The target is a metal-binding protein from the Terrabacteria group.

Target sequence: MDLQTLIKDAKERFGFEEAGALNVEALEFLPEVRQMCAADRCRSFNRNWSCPPGCGTLEEISERVKPYTRGILVQSIGQLEDEFDVETMMETEHTQKARFAQLVEYVRSKEPDCIPMAAGACQVCKKCTYPDEPCRFPEKSIPSMEAYGLFVSKVCIQSGMKYNYGKNTIAYSSCILLK

Starting minibinder sequence: MKYRLVELGQDQYLLIQFDDEGNPIDPAYYIVDESPKSFFDGSDSVEVDEETAKELIKKAKKDEDGSVVRLFQ

Every structure and binding outcome described here comes from computation, not measurement.

## Mutant 1: position 8

Introducing p.Leu8Thr into the binder sharply lowers its predicted affinity for the target. Leu8, on the binder's first strand, rests against target Phe151, Ser153, Lys154 and Ile157, whereas the mutant cannot be placed reliably on the target. Threonine, shorter and partly polar, probably covers this largely nonpolar patch poorly.

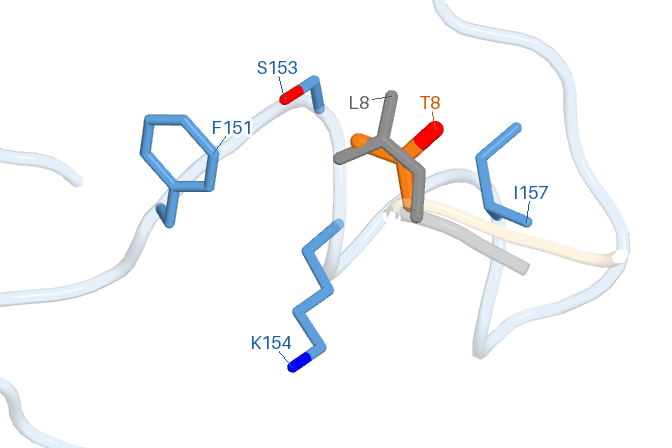
p.Leu8Thr overlaid on the template's pose, with the old side chain gray, the new one orange, and target Phe151, Ser153, Lys154 and Ile157 blue. Throughout, dashed lines are the polar contacts of just the one model drawn; the text goes by what most predictions agree on, which may be fewer bonds.

## Mutant 2: position 24

p.Pro24Leu likely makes the binder looser than the template, which is still the starting design. Pro24, in a binder loop, touches target Met36 and forms a backbone hydrogen bond with target Arg41. Leucine keeps the bond but here loses Met36. Proline's ring restricts the backbone and may help shape this loop for binding.

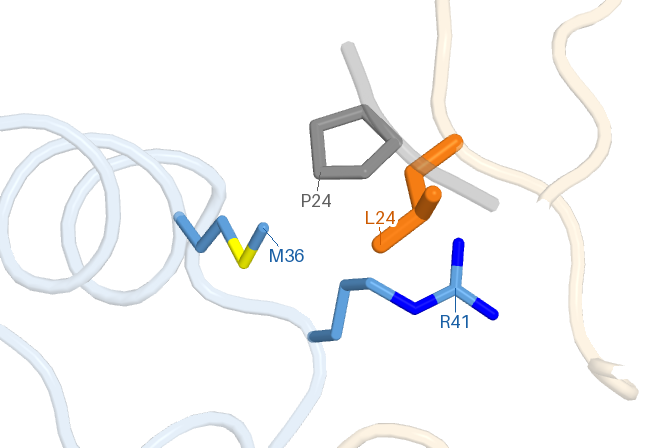
p.Pro24Leu beside target Met36 and Arg41.

## Mutant 3: position 8

Introducing p.Leu8Lys is expected to lower binding greatly. Leucine's contacts give way to an uncertain binding mode. Lysine has ample length, but it would bring a positive charge near target Lys154 and the nonpolar Phe151 and Ile157, a plausible mismatch.

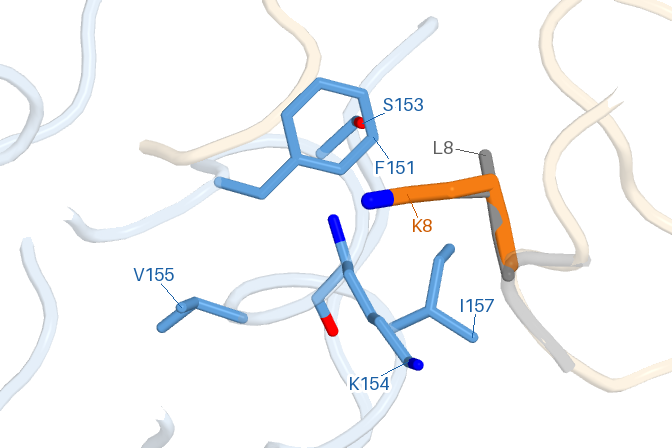
p.Leu8Lys overlaid on the template's pose, with target Phe151, Ser153, Lys154, Val155 and Ile157.

## Mutant 4: positions 24 and 26

It would seem that p.Pro24Met with p.Asp26Lys leaves predicted affinity much lower. In the template, Pro24 meets target Met36 and Arg41, and its loop neighbor Asp26 grazes Arg41. The mutant finds no dependable placement. A more flexible loop and repulsion between lysine and arginine are both possible causes.

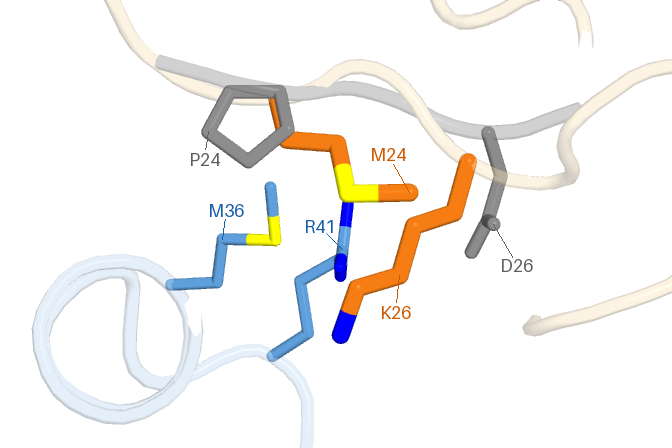
p.Pro24Met and p.Asp26Lys overlaid on the template's pose, near target Met36 and Arg41.

## Mutant 5: position 8

In this binder, p.Leu8Gln strongly reduces modelled binding, and again no trustworthy complex emerges. Glutamine is uncharged and close to leucine in size, so its polar amide is the likely difficulty beside target Phe151 and Ile157.

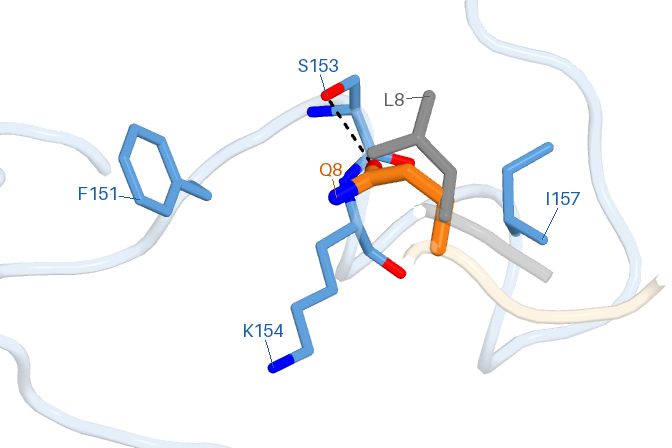
p.Leu8Gln with target Phe151, Ser153, Lys154 and Ile157.

## Mutant 6: positions 18 and 26

Introducing p.Phe18Leu and p.Asp26Ala keeps the binder's predicted affinity about the same. Position 18, on the second strand, makes no lasting target contact with either side chain, and Ala26 only brushes target Arg41, as aspartate does. Binder Gln73 adds side-chain contact with target Glu146. Neither replaced side chain appears essential here, and the template stays unchanged.

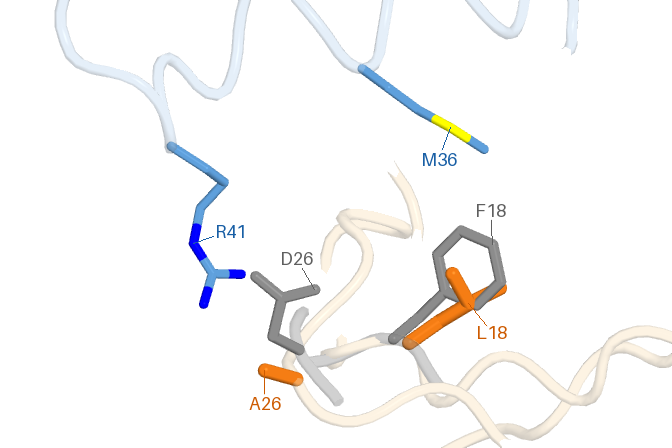
p.Asp26Ala and p.Phe18Leu, shown with target Met36 and Arg41.

## Mutant 7: positions 10 and 16

Together, p.Gln10Val and p.Ile16Glu likely make a far looser binder than the template. Binder Gln10 lies in a loop against target Ile157, and Ile16 reaches target Phe151 from the second strand. The mutant's position on the target is unresolved. Burying a carboxylate against an aromatic face would be costly, although the valine may also contribute.

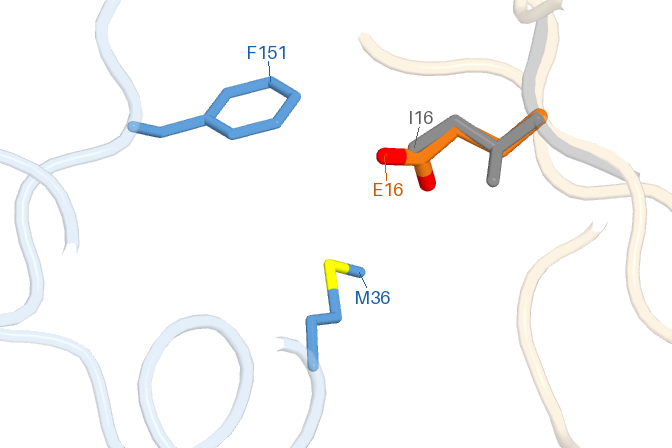
p.Ile16Glu overlaid on the template's pose, with target Met36 and Phe151.

## Mutant 8: positions 24 and 72

Introducing p.Pro24Leu with p.Phe72Trp is predicted to lower binding. Trp72, in the binder's C-terminal tail, keeps phenylalanine's contacts with target Met36 and Glu146 and adds Cys37. Binder Gln73 gains contact with Glu146, while Gln10 leaves target Ile157. Leu24 retains both Met36 and Arg41 this time, so losing Met36 is not a sufficient account of leucine's effect. Since p.Pro24Leu is unfavorable alone, the larger ring cannot be blamed, but it offers no rescue.

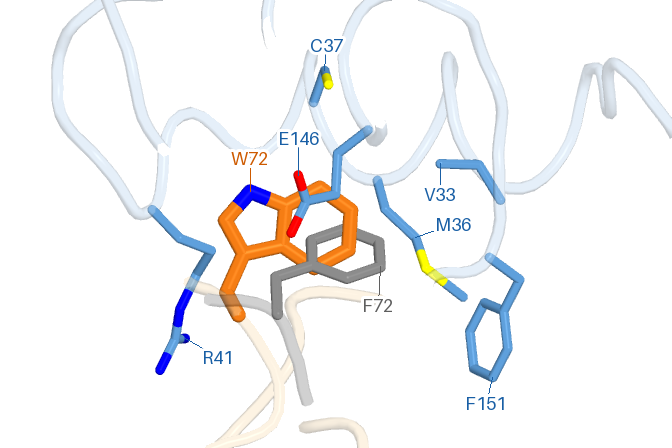
p.Phe72Trp among target Val33, Met36, Cys37, Arg41, Glu146 and Phe151.

## Mutant 9: positions 67 and 73

It would seem that p.Ser67Gln with p.Gln73Trp leaves computed affinity far lower. Binder Ser67 hydrogen-bonds to target Asn164. The terminal Gln73 nestles among target Ala119, Val152, Tyr172 and Ser173, hydrogen-bonding to the Ser173 backbone and, through its own backbone, to Glu146. The mutant yields no convincing complex. Tryptophan may be too bulky for this niche, though the mutations are not tested separately.

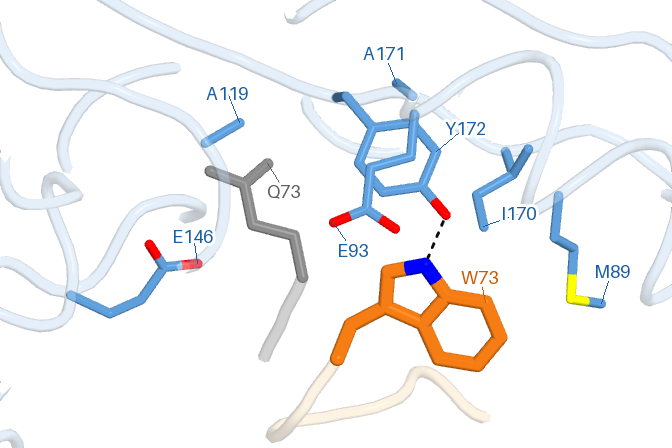
p.Gln73Trp with target Met89, Glu93, Ala119, Glu146, Ile170, Ala171 and Tyr172.

## Mutant 10: positions 7 and 70

In this binder, p.Glu7Ser with p.Arg70Tyr reduces predicted binding. Strand position 7 only skims target Lys154 before and after. In the tail, Arg70 lightly touches target Met89 and Tyr163, whereas Tyr70 leans on Met89 and hydrogen-bonds to the target's Glu83 backbone. Binder Val69 gains target Tyr163, but Leu8 and Gln10 lose target Ile157, and Phe72 loses target Glu146. The new contacts seem to come at the expense of more useful ones.

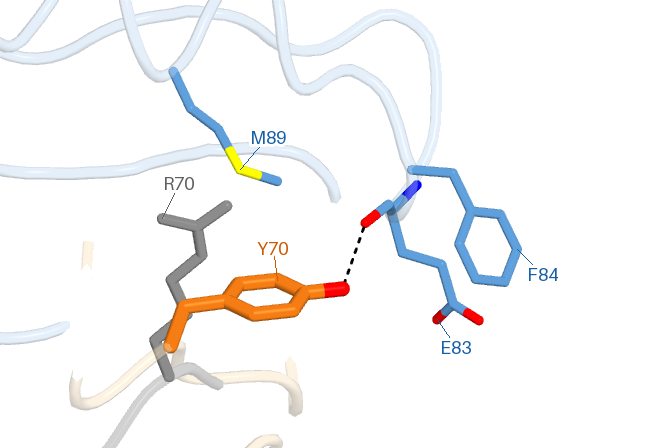
p.Arg70Tyr near target Glu83, Phe84 and Met89.

## Mutant 11: position 67

Introducing p.Ser67Val raises the binder's predicted affinity. Serine's hydrogen bond to target Asn164 disappears, and valine makes no persistent target contact. Instead, the backbone of binder Gly66 bonds to Asn164, and Val69 settles against target Tyr163 and Asn164, while binder Tyr30 gives up Tyr163. The benefit seems indirect, with the branched side chain perhaps favoring a loop shape that seats its neighbors better. This mutant becomes the template.

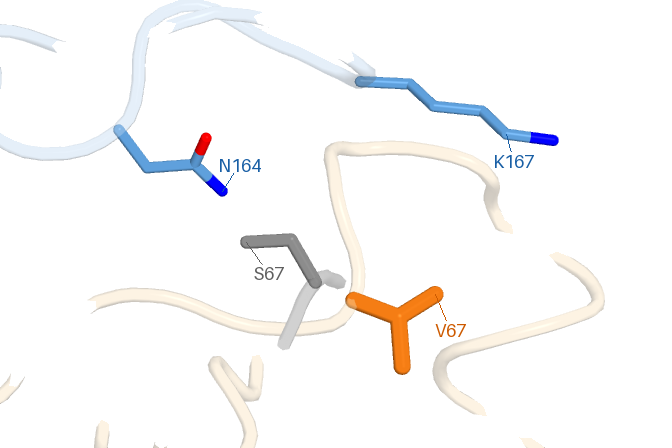
p.Ser67Val with target Asn164 and Lys167.

## Mutant 12: positions 7 and 8

p.Glu7Gln with p.Leu8Glu likely makes the binder much looser than the new template, and the model cannot settle on a complex. Binder Glu7 is peripheral to target Lys154, so suspicion falls on the loss of Leu8. Glutamate could in principle pair with that lysine, but the result matches the other polar replacements, suggesting that nonpolar coverage matters more.

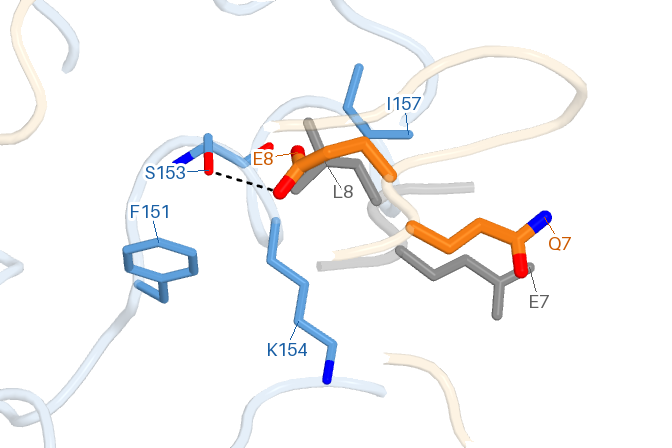
p.Leu8Glu and p.Glu7Gln with target Phe151, Ser153, Lys154 and Ile157.

## Mutant 13: positions 30 and 70

Introducing p.Tyr30His and p.Arg70Pro is expected to raise binding. On the third strand, His30 preserves tyrosine's contact with target Asn164 and adds a hydrogen bond to it. In this template, Arg70 touches target Ile170, hydrogen-bonds to Tyr172 and makes a backbone bond to Tyr163; proline gives up only the Tyr172 bond. Binder Leu8 gains a backbone bond to target Gln158, and Gln12 reaches target Ile157. Histidine's polar ring, a stiffer tail or both may be responsible. Both mutations enter the template.

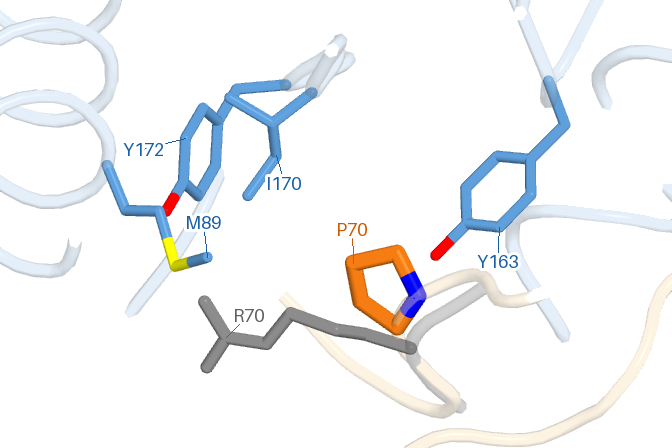
p.Arg70Pro with target Met89, Tyr163, Ile170 and Tyr172.

## Mutant 14: positions 26 and 59

It would seem that p.Asp26Pro with p.Lys59Leu leaves modelled affinity much lower. Binder Asp26 now forms a salt bridge with target Arg41, which proline merely grazes. Position 59, in the second helix, has no stable target contact either way. Binder Leu8 loses its bond to target Gln158 and Leu71 leaves target Phe151, although Ile16 gains Phe151 and Gln73 adds a hydrogen bond to target Glu146. The lost bridge may matter, but Ala26 is tolerated in the earlier template, so backbone strain from proline or an effect of Leu59 is also plausible. The template is retained.

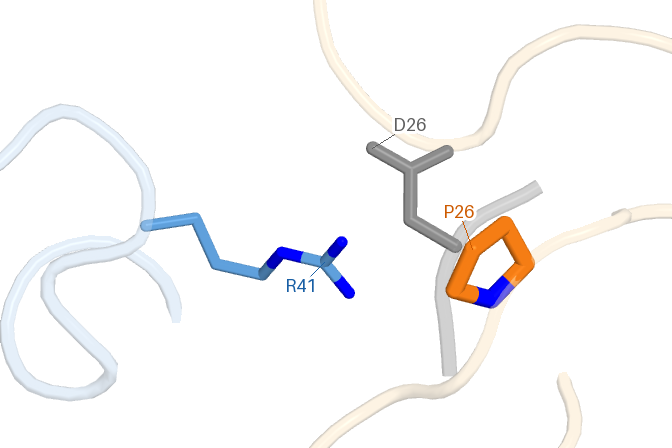
p.Asp26Pro beside target Arg41.

## Mutant 15: positions 65 and 72

In this binder, p.Asp65Glu with p.Phe72Ile boosts predicted binding. Loop residue Asp65 lies against target Lys167, while glutamate only brushes Gly166 and Lys167. Phe72 contacts target Met36 and Arg41 in this template; isoleucine keeps Met36 and trades Arg41 for Glu146, and binder Leu71 now reaches Met36 too. The smaller side chain may let the tail sit closer, although neither mutation can be credited alone. Both are carried forward.

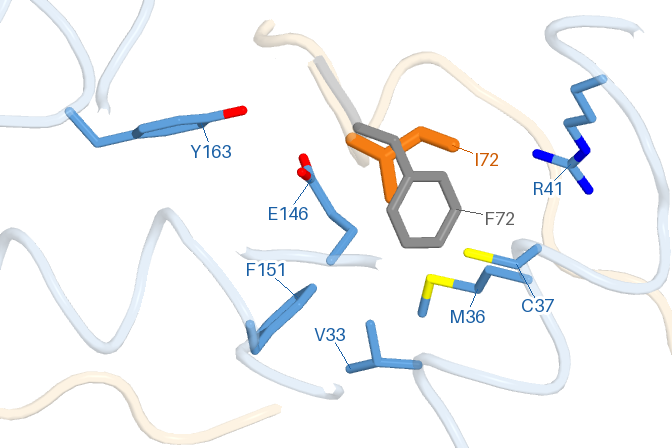
p.Phe72Ile among target Val33, Met36, Cys37, Arg41, Glu146, Phe151 and Tyr163.

## The resulting design

Mutant 15 is the best design overall, combining p.Tyr30His, p.Asp65Glu, p.Ser67Val, p.Arg70Pro and p.Phe72Ile. It is predicted to bind far better than the starting design, through a confidently modelled interface.

Final sequence: MKYRLVELGQDQYLLIQFDDEGNPIDPAYHIVDESPKSFFDGSDSVEVDEETAKELIKKAKKDEEGVVVPLIQ

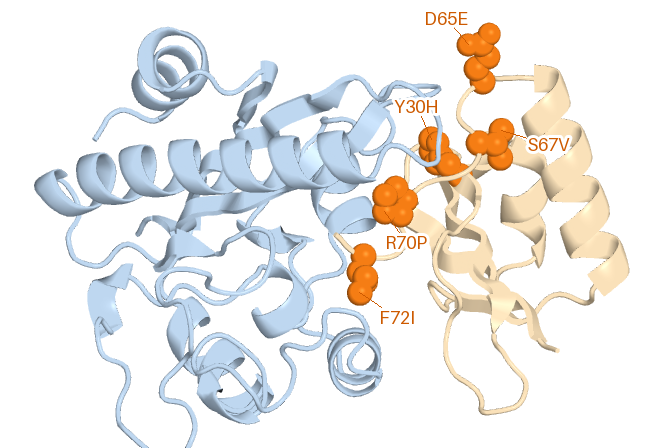
The final complex, with the target pale blue, the binder pale orange and side chains that differ from the start as orange spheres.

The predictions favor nonpolar coverage of target Phe151, supplied by binder Val6, Leu8, Leu14 and Leu71. Leu8, which also spans target Ser153, Lys154 and Ile157, appears especially sensitive. Binder Gln10 and Gln12 add contact with Ile157, and Asp44 pairs with Lys154, despite lying near the like charge of target Glu28.

At target Met36, the models favor binder Pro24 with aliphatic side chains at 71 and 72. Along target Tyr163, Asn164 and Ile170, they favor a loop and tail containing Val67, Val69 and Pro70, with hydrogen bonds from His30 and from the backbones of Gly66 and Pro70. Binder Gln73 suits the niche by target Tyr172 and Ser173, where it both fits closely and hydrogen-bonds.

The predictions argue most directly against polar or charged residues at binder position 8 and against leucine in place of Pro24. On the weaker evidence of paired mutations, they also discourage glutamate at 16, lysine or proline at 26, tyrosine at 70 and tryptophan at 73.